Minibinder recognition of iron sulfur cluster assembly protein 2

A proline stands at the start of a helix in mitochondrial iron sulfur cluster assembly protein 2, just past the end of a strand whose backbone is open to pairing. A 65-residue minibinder is modelled against this site. The structures are computed, and every effect on binding reflects how a prediction model rates the interface, not a measurement.

Target sequence: MNANDQDVGTGIVGAPACGDALKFQIRVDDKTGVIKEVKFRAFGCPAAVASSSLATTMIEGKTLEEALKIKNTEIANELNLPPVKLHCSMLAQEAIHAAVDSYLKKHNKAVEDLKK

Starting binder: GTRVDDFIFRRNKKADSKSARKAIKALLSLILSAASGNDPDARFEVEAEDEGDERIFRIRIIKRA

This is the structural model for those sequences.
Amino acid sequence: MNANDQDVGTGIVGAPACGDALKFQIRVDDKTGVIKEVKFRAFGCPAAVASSSLATTMIEGKTLEEALKIKNTEIANELNLPPVKLHCSMLAQEAIHAAVDSYLKKHNKAVEDLKK
Amino acid sequence: GTRVDDFIFRRNKKADSKSARKAIKALLSLILSAASGNDPDARFEVEAEDEGDERIFRIRIIKRA
């Protein structure tokens, strides 16, 4: 996906203390607000990679509003992450929010416009 | 960094949510099996993209050199 495309949102997030990094890209149908395609590249420990992979599966076919409602606890519970790895699921949630925010900014909107 | 192993995992995009979660758990099992070489500093790189009706995960074990 080209980050310069008007219908693409890109989120790049990292946890420097853990050395985890995630690049998350969504392509959105501008008419419906539905996420049509999700690509990602993740670097880190097994928990970070698994959280990212599950997050992409959970948001595919969802609207931006639905994607923003996905919480790190849902990801962590599905993967049975131990408490010390919970921040990995937070990184995936943050990446979703960053990608959605990136897309909305291209359309002169904000995340707050969706959550209400 | 050295790419020691490339693993390819394929998931059917038309699978329901339950099947998708099973596929991710299988991916975790594959990653953990690859990490069983006992390197606690092992890092992983995953890329995902669509190919037709399948979503392709490429998993690489990255060693810090």

That proline is P46. The binder's second strand pairs with target F40, A42 and G44, while its first helix lies across target P46, A50, L54 and L79. Each candidate is made from, and compared with, the best design so far, called the template.

1. F44V/E45L is predicted to strengthen binding. Both positions lie in the binder's second strand. V44 keeps the phenylalanine's backbone hydrogen bond to target G44 and its packing against P46 and V49. Where glutamate only grazed the target, L45 rests on its R41 and F43. Added nonpolar contact and valine's preference for strands may both contribute. This candidate becomes the template.

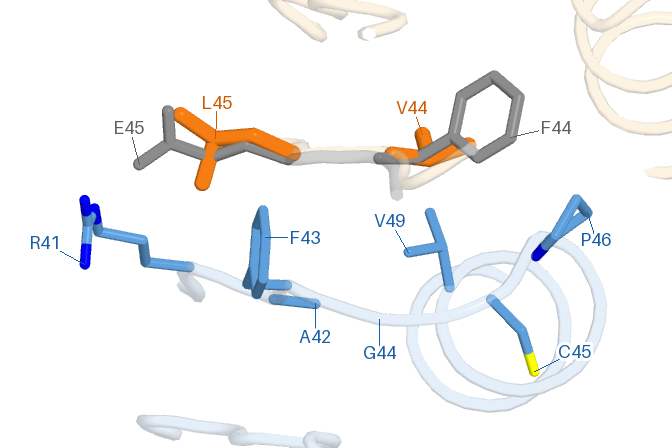
F44V/E45L beside target R41, F43, G44, P46 and V49, with old side chains gray, new ones orange and target residues blue. Here and below, any dashes link polar atoms that lie close in one sampled model; the text counts only contacts that most of the models share.

2. With K13R/I24V/L28Y, predicted binding is much stronger. In the binder's helix, leucine 28 reached target A50 and L79; tyrosine also covers P46, A47 and L81, suggesting that a broad ring suits this nonpolar patch. The smaller V24 keeps target S53 and L54 but loses T57, and loop residue R13 gains a hydrogen bond to the target K36 backbone. All three mutations are carried forward, their separate shares unknown.

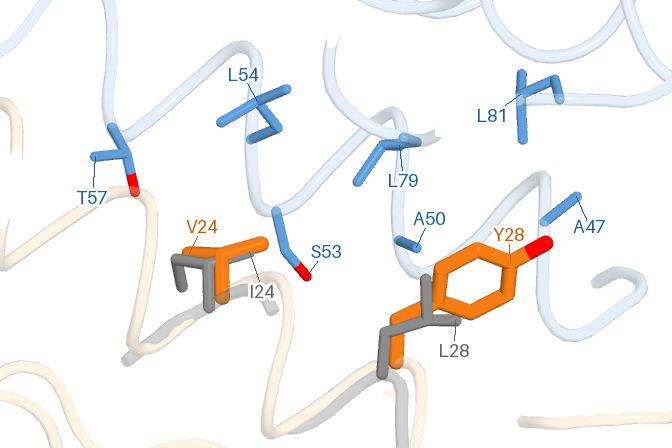
L28Y and I24V among target A47, A50, S53, L54, T57, L79 and L81.

3. Y28N/F57W is expected to hurt considerably. Asparagine forms hydrogen bonds to target S53 and the A50 backbone but gives up P46, A47 and L81. In the third strand, W57 stays on target F40 and exchanges packing against S53 for a hydrogen bond. The new polar contacts apparently cannot replace the lost nonpolar cover.

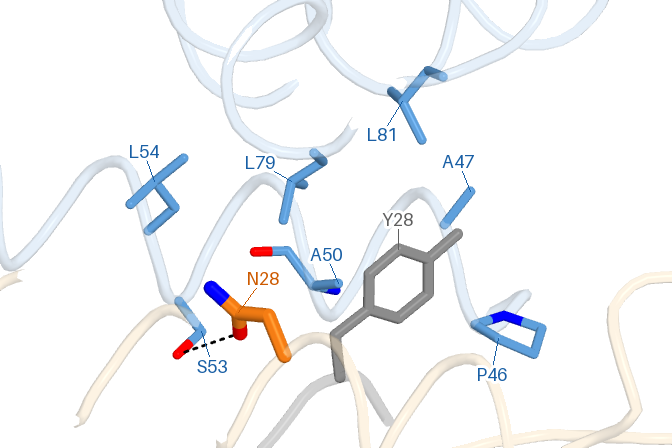
Y28N with target P46, A47, A50, S53, L79 and L81.

4. Predicted binding is much weaker for R13H/L45F. The shorter histidine loses the hydrogen bond to the target K36 backbone, while F45 meets the same target residues as leucine, R41 and F43. Binder R21 and D41 also lose their salt bridges to target E78 and K85, so the cost may be spread across the interface.

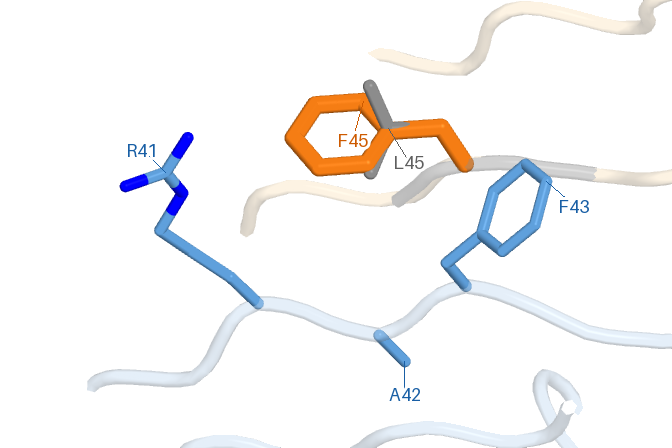
L45F next to target R41, A42 and F43.

5. R13K/R43A/I62L is predicted to weaken binding. Lysine keeps the charge at binder position 13 but not the bond to target K36. In the loop before the second strand, A43 still touches target F43 but lacks arginine's salt bridge to D20 and hydrogen bond to the G19 backbone. Better packing of binder L62 on target F43 does not seem to compensate.

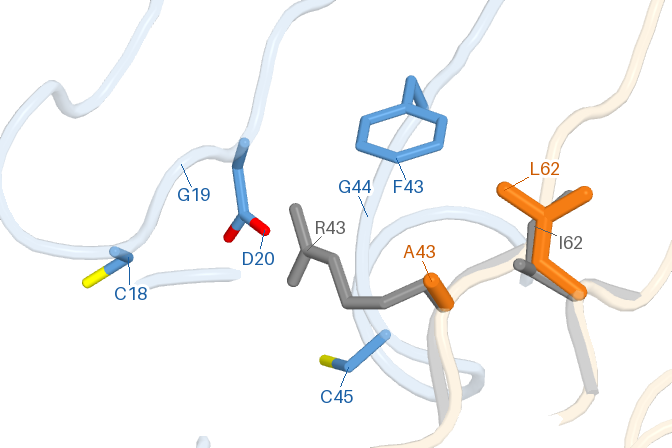
R43A and I62L near target G19, D20, F43 and G44.

6. R21Y/L32M/P40G is predicted to be tolerated, with little net change. On the binder's helix, Y21 trades a salt bridge to target E78 for packing that spans L54, T57, M58 and E78, and M32 touches target P46 as leucine did. The flexible G40 loses a backbone hydrogen bond to target K85, and the neighboring D41 loses its salt bridge there. Gains and losses may cancel, and the template stays.

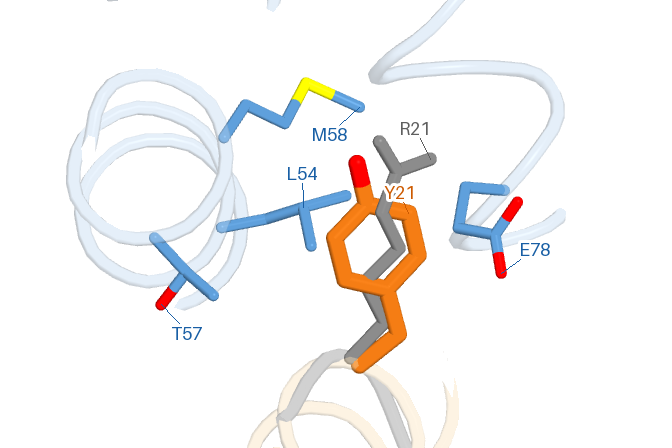
R21Y against target L54, T57, M58 and E78.

7. For R43N/V44F/L45F, predicted binding is weaker. The neutral N43 packs against target F43 and G44 but drops the polar links to G19 and D20. Binder F44 keeps its strand pairing yet no longer touches target V49, and F45 reaches nothing new. The larger rings appear to offer little in return for the lost arginine.

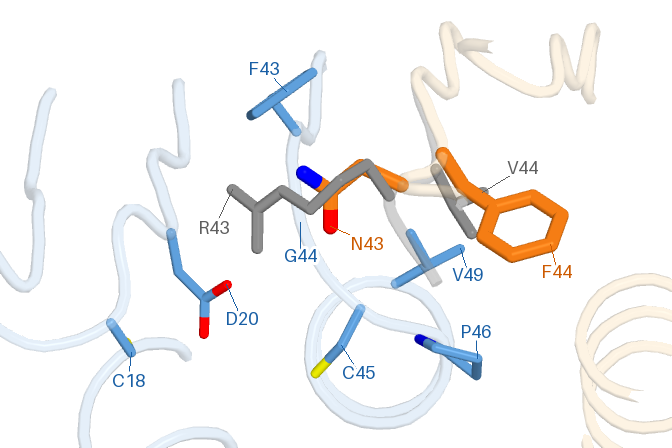
V44F and R43N with target D20, F43, G44, P46 and V49.

8. V46I/A48M is expected to hurt. Both strand residues keep their backbone bonds and touch more of the target: I46 adds A42, and M48 adds V38 and T56. However, binder D50 loses its backbone pairing with target V38, and binder R11 its salt bridge to E60, although R13 gains one. The extra bulk may pry the end of the strand away.

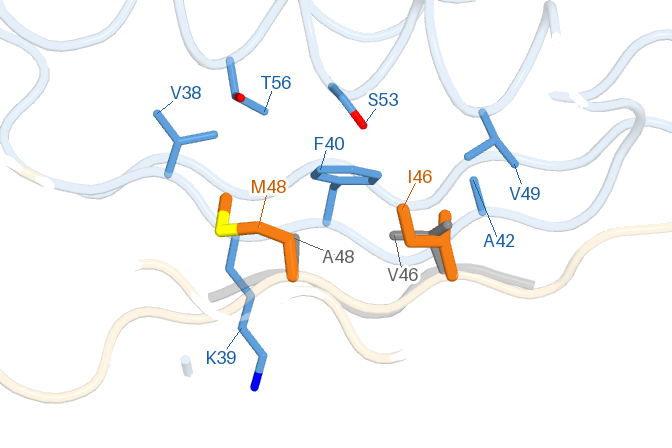
V46I/A48M facing target V38, F40, A42, V49 and T56.

9. I31S/E49L is predicted to be very damaging. Serine still touches target P46 from the binder's helix, though with less nonpolar surface, and strand residue 49 moves from target K39 to R41. The whole binder shifts, with V46 now pairing with target G44 and R11 losing target E60. The strand appears to slip out of register, though which mutation causes this is unclear.

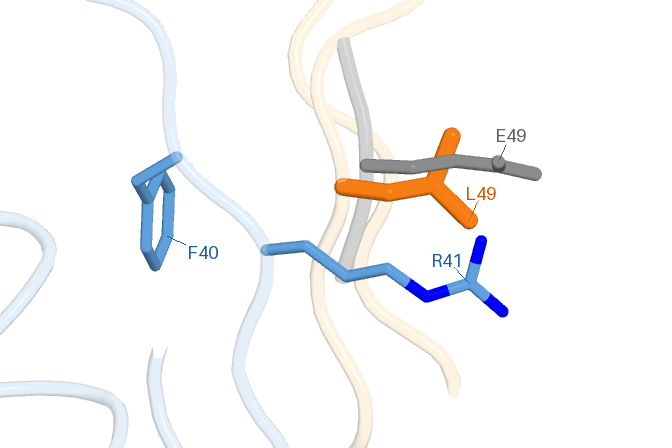
E49L near target F40 and R41, with the old binder laid onto the new pose.

10. R13E/Y28R/E49P is predicted to weaken binding sharply. The model cannot place this binder reliably, so only the old contacts offer clues. The mutations reverse the charge of the residue bonded to target K36, put a charge on the nonpolar patch around target A50 and L79, and introduce proline into the pairing strand. Any of these could be disruptive.

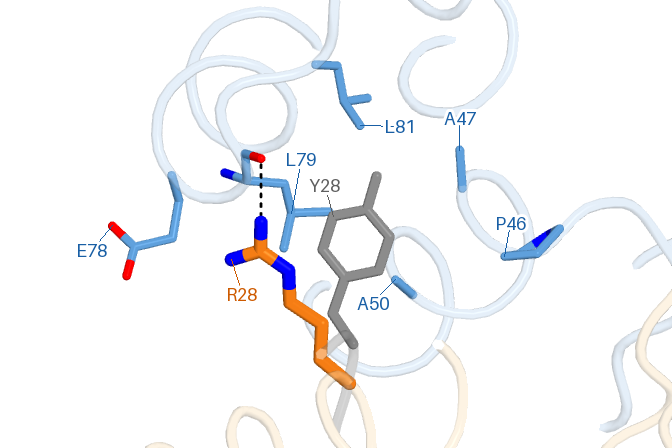
Y28R with target P46, A47, A50, L79 and L81.

11. Predicted binding is weaker with R21L/L45N/E47W. On the binder's helix, L21 touches target L54 and E78 but loses M58 and the salt bridge. Along the strand, N45 lets go of target R41, and W47 packs against that arginine without balancing its charge. Target R41 therefore seems to prefer the earlier pairing of a nonpolar and an acidic neighbor.

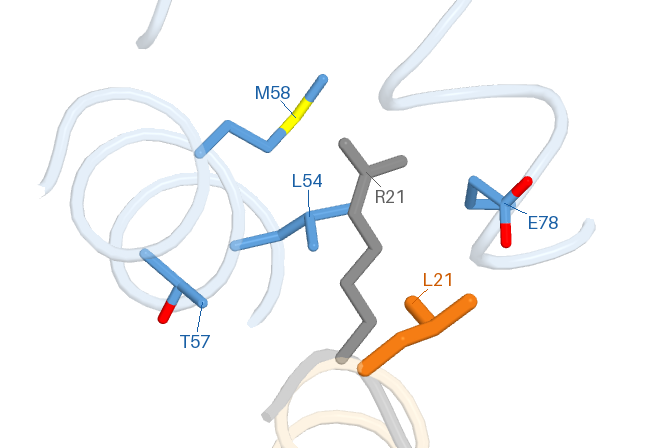
R21L beside target L54, T57, M58 and E78.

12. I31E/A42F/F57N is expected to hurt badly. No dependable binding geometry emerges. In the template, binder I31 and loop residue A42 both touch target P46, while F57 rests on target F40 and S53. A charge and a bulky ring may fit poorly around the proline, and asparagine removes an aromatic contact.

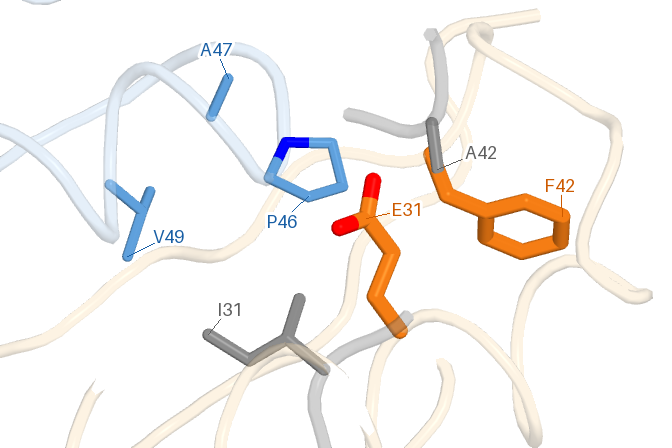
I31E and A42F near target P46, A47 and V49, with the variant laid onto the earlier design's pose.

13. A42V/A48P/D50T is predicted to be highly damaging. The binder's position becomes uncertain. Proline has no amide hydrogen, so it cannot fully reproduce the backbone pairing of A48 with target F40. This is a plausible cause, although the other mutations also replace residues in contact with target P46, E37 and V38.

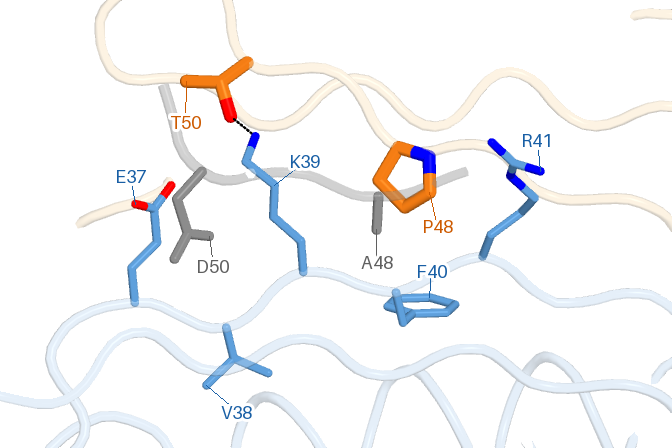
A48P and D50T along target E37, V38, K39 and F40.

14. A20R/K25H/V44L leaves predicted binding about the same. From the binder's helix, R20 gains a salt bridge to target E60 and a hydrogen bond to the T57 backbone, while H25 holds target E78 by a hydrogen bond in place of a salt bridge. L44 adds target C45. Binder R21 loses target L54 and M58, perhaps offsetting the gains, and the template is unchanged.

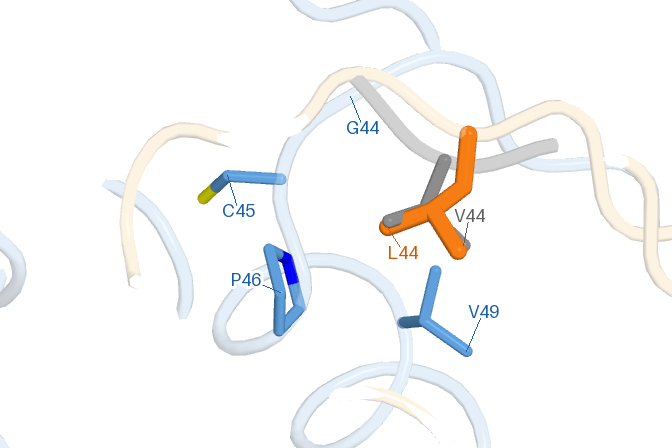
V44L with target G44, C45, P46 and V49.

15. With D39I/D50M, predicted binding is much weaker. Loop residue I39 makes no lasting contact. At the end of the strand, M50 touches target E37 and E60 but loses aspartate's hydrogen bonds to the V38 backbone. Binder R13 also releases target K36, and P40 and D41 release K85, suggesting that both ends of the interface loosen.

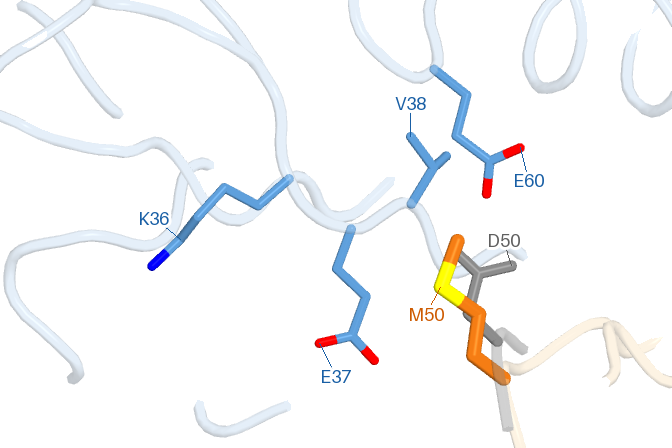
D50M among target K36, E37, V38 and E60.

16. R21Y/A23Q/F57Y is predicted to be advantageous. Y21 again spreads over target L54, T57, M58 and E78, this time with the binder's P40 loop intact. Y57 keeps target F40 but not S53, and helix residue Q23 has no stable contact. Binder R11 and V24 gain contacts with target T57, so closer packing there may explain the result. This candidate becomes the template.

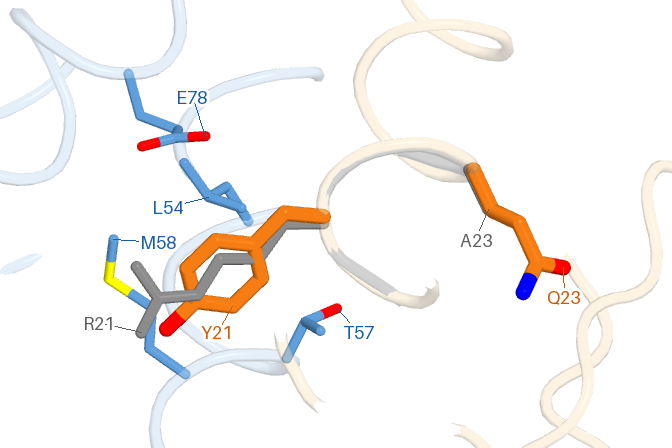
R21Y and A23Q with target L54, T57, M58 and E78.

17. A20Q/R43T/E47A is predicted to weaken binding greatly. Binder Q20 settles against target T57, but T43 loses target F43, and A47 gives up the salt bridge and packing with target R41. The binder shifts, and its V46 pairs with target G44, as in candidate 9. The lost side chains may help hold the strand in register.

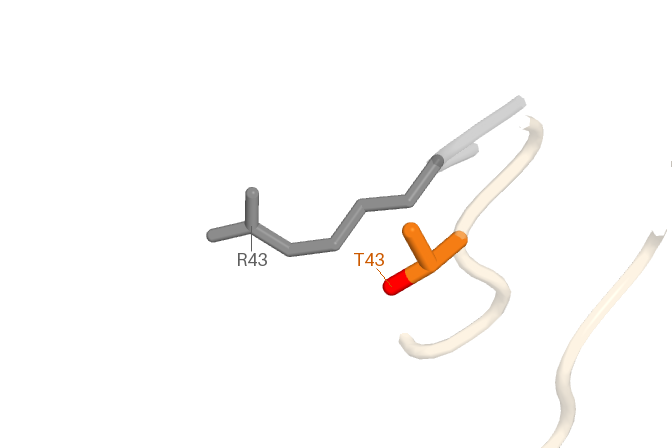
R43T, with the old binder laid onto the new pose and no target residue close enough to be drawn.

18. For L45Y/R55I/Y57Q, predicted binding is far weaker. The model finds no convincing arrangement. In the third strand, isoleucine cannot reproduce the salt bridge from R55 to target E60 or its hydrogen bond to the T56 backbone, and glutamine removes the ring on target F40. Tyrosine also replaces the leucine lying on target R41 and F43, so the cause cannot be singled out.

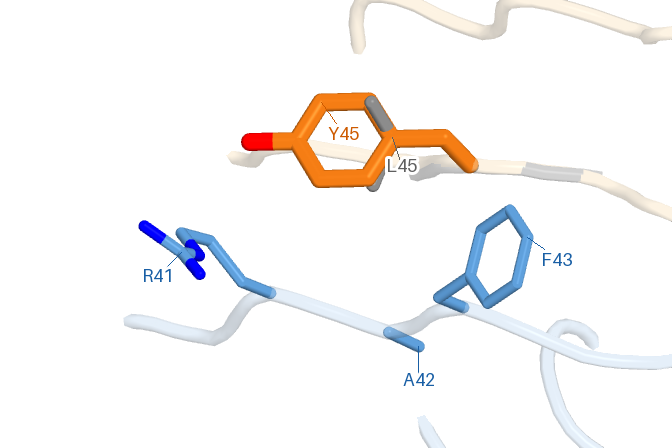
L45Y beside target R41, A42 and F43.

The best design is candidate 16, which carries K13R/R21Y/A23Q/I24V/L28Y/F44V/E45L/F57Y. Its interface is modelled with confidence, and its predicted binding is much stronger than that of the starting binder.

Final binder: GTRVDDFIFRRNRKADSKSAYKQVKALYSLILSAASGNDPDARVLVEAEDEGDERIYRIRIIKRA

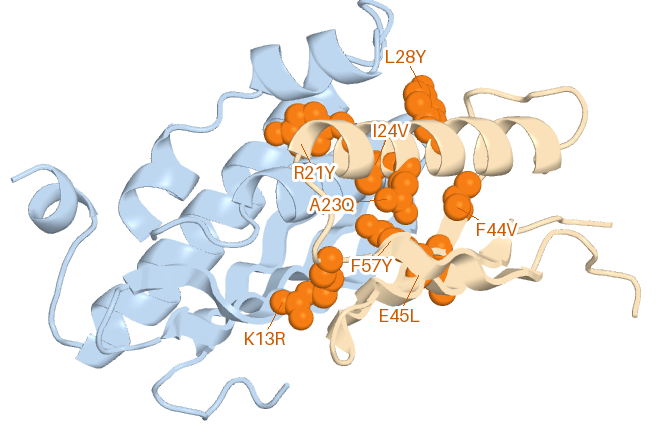
The whole final complex, with the target pale blue, the binder pale orange and side chains that differ from the start as orange spheres.

Because the mutations come in groups, preferences at single positions remain inferences. The predictions favor a binder strand paired in register with target F40, A42 and G44, with compact side chains at binder positions 44, 46 and 48. They favor leucine at 45 and glutamate at 47 around target R41, and aspartate at 50 by the target V38 backbone.

On the binder's helix, they favor tyrosine at 28 over target P46, A47, A50, L79 and L81, tyrosine at 21 across target L54 to M58, and nonpolar residues at 31 and 32 against the proline. An aromatic residue at binder position 57, phenylalanine or tyrosine, covers target F40. At the rim, they favor keeping the binder's arginines at 13, 43 and 55 and the P40 and D41 loop that holds target K85.

The predictions disfavor proline in the pairing strand, added bulk at binder positions 46 and 48, aromatic rings at 45, and small polar or charged replacements at 28 and 31.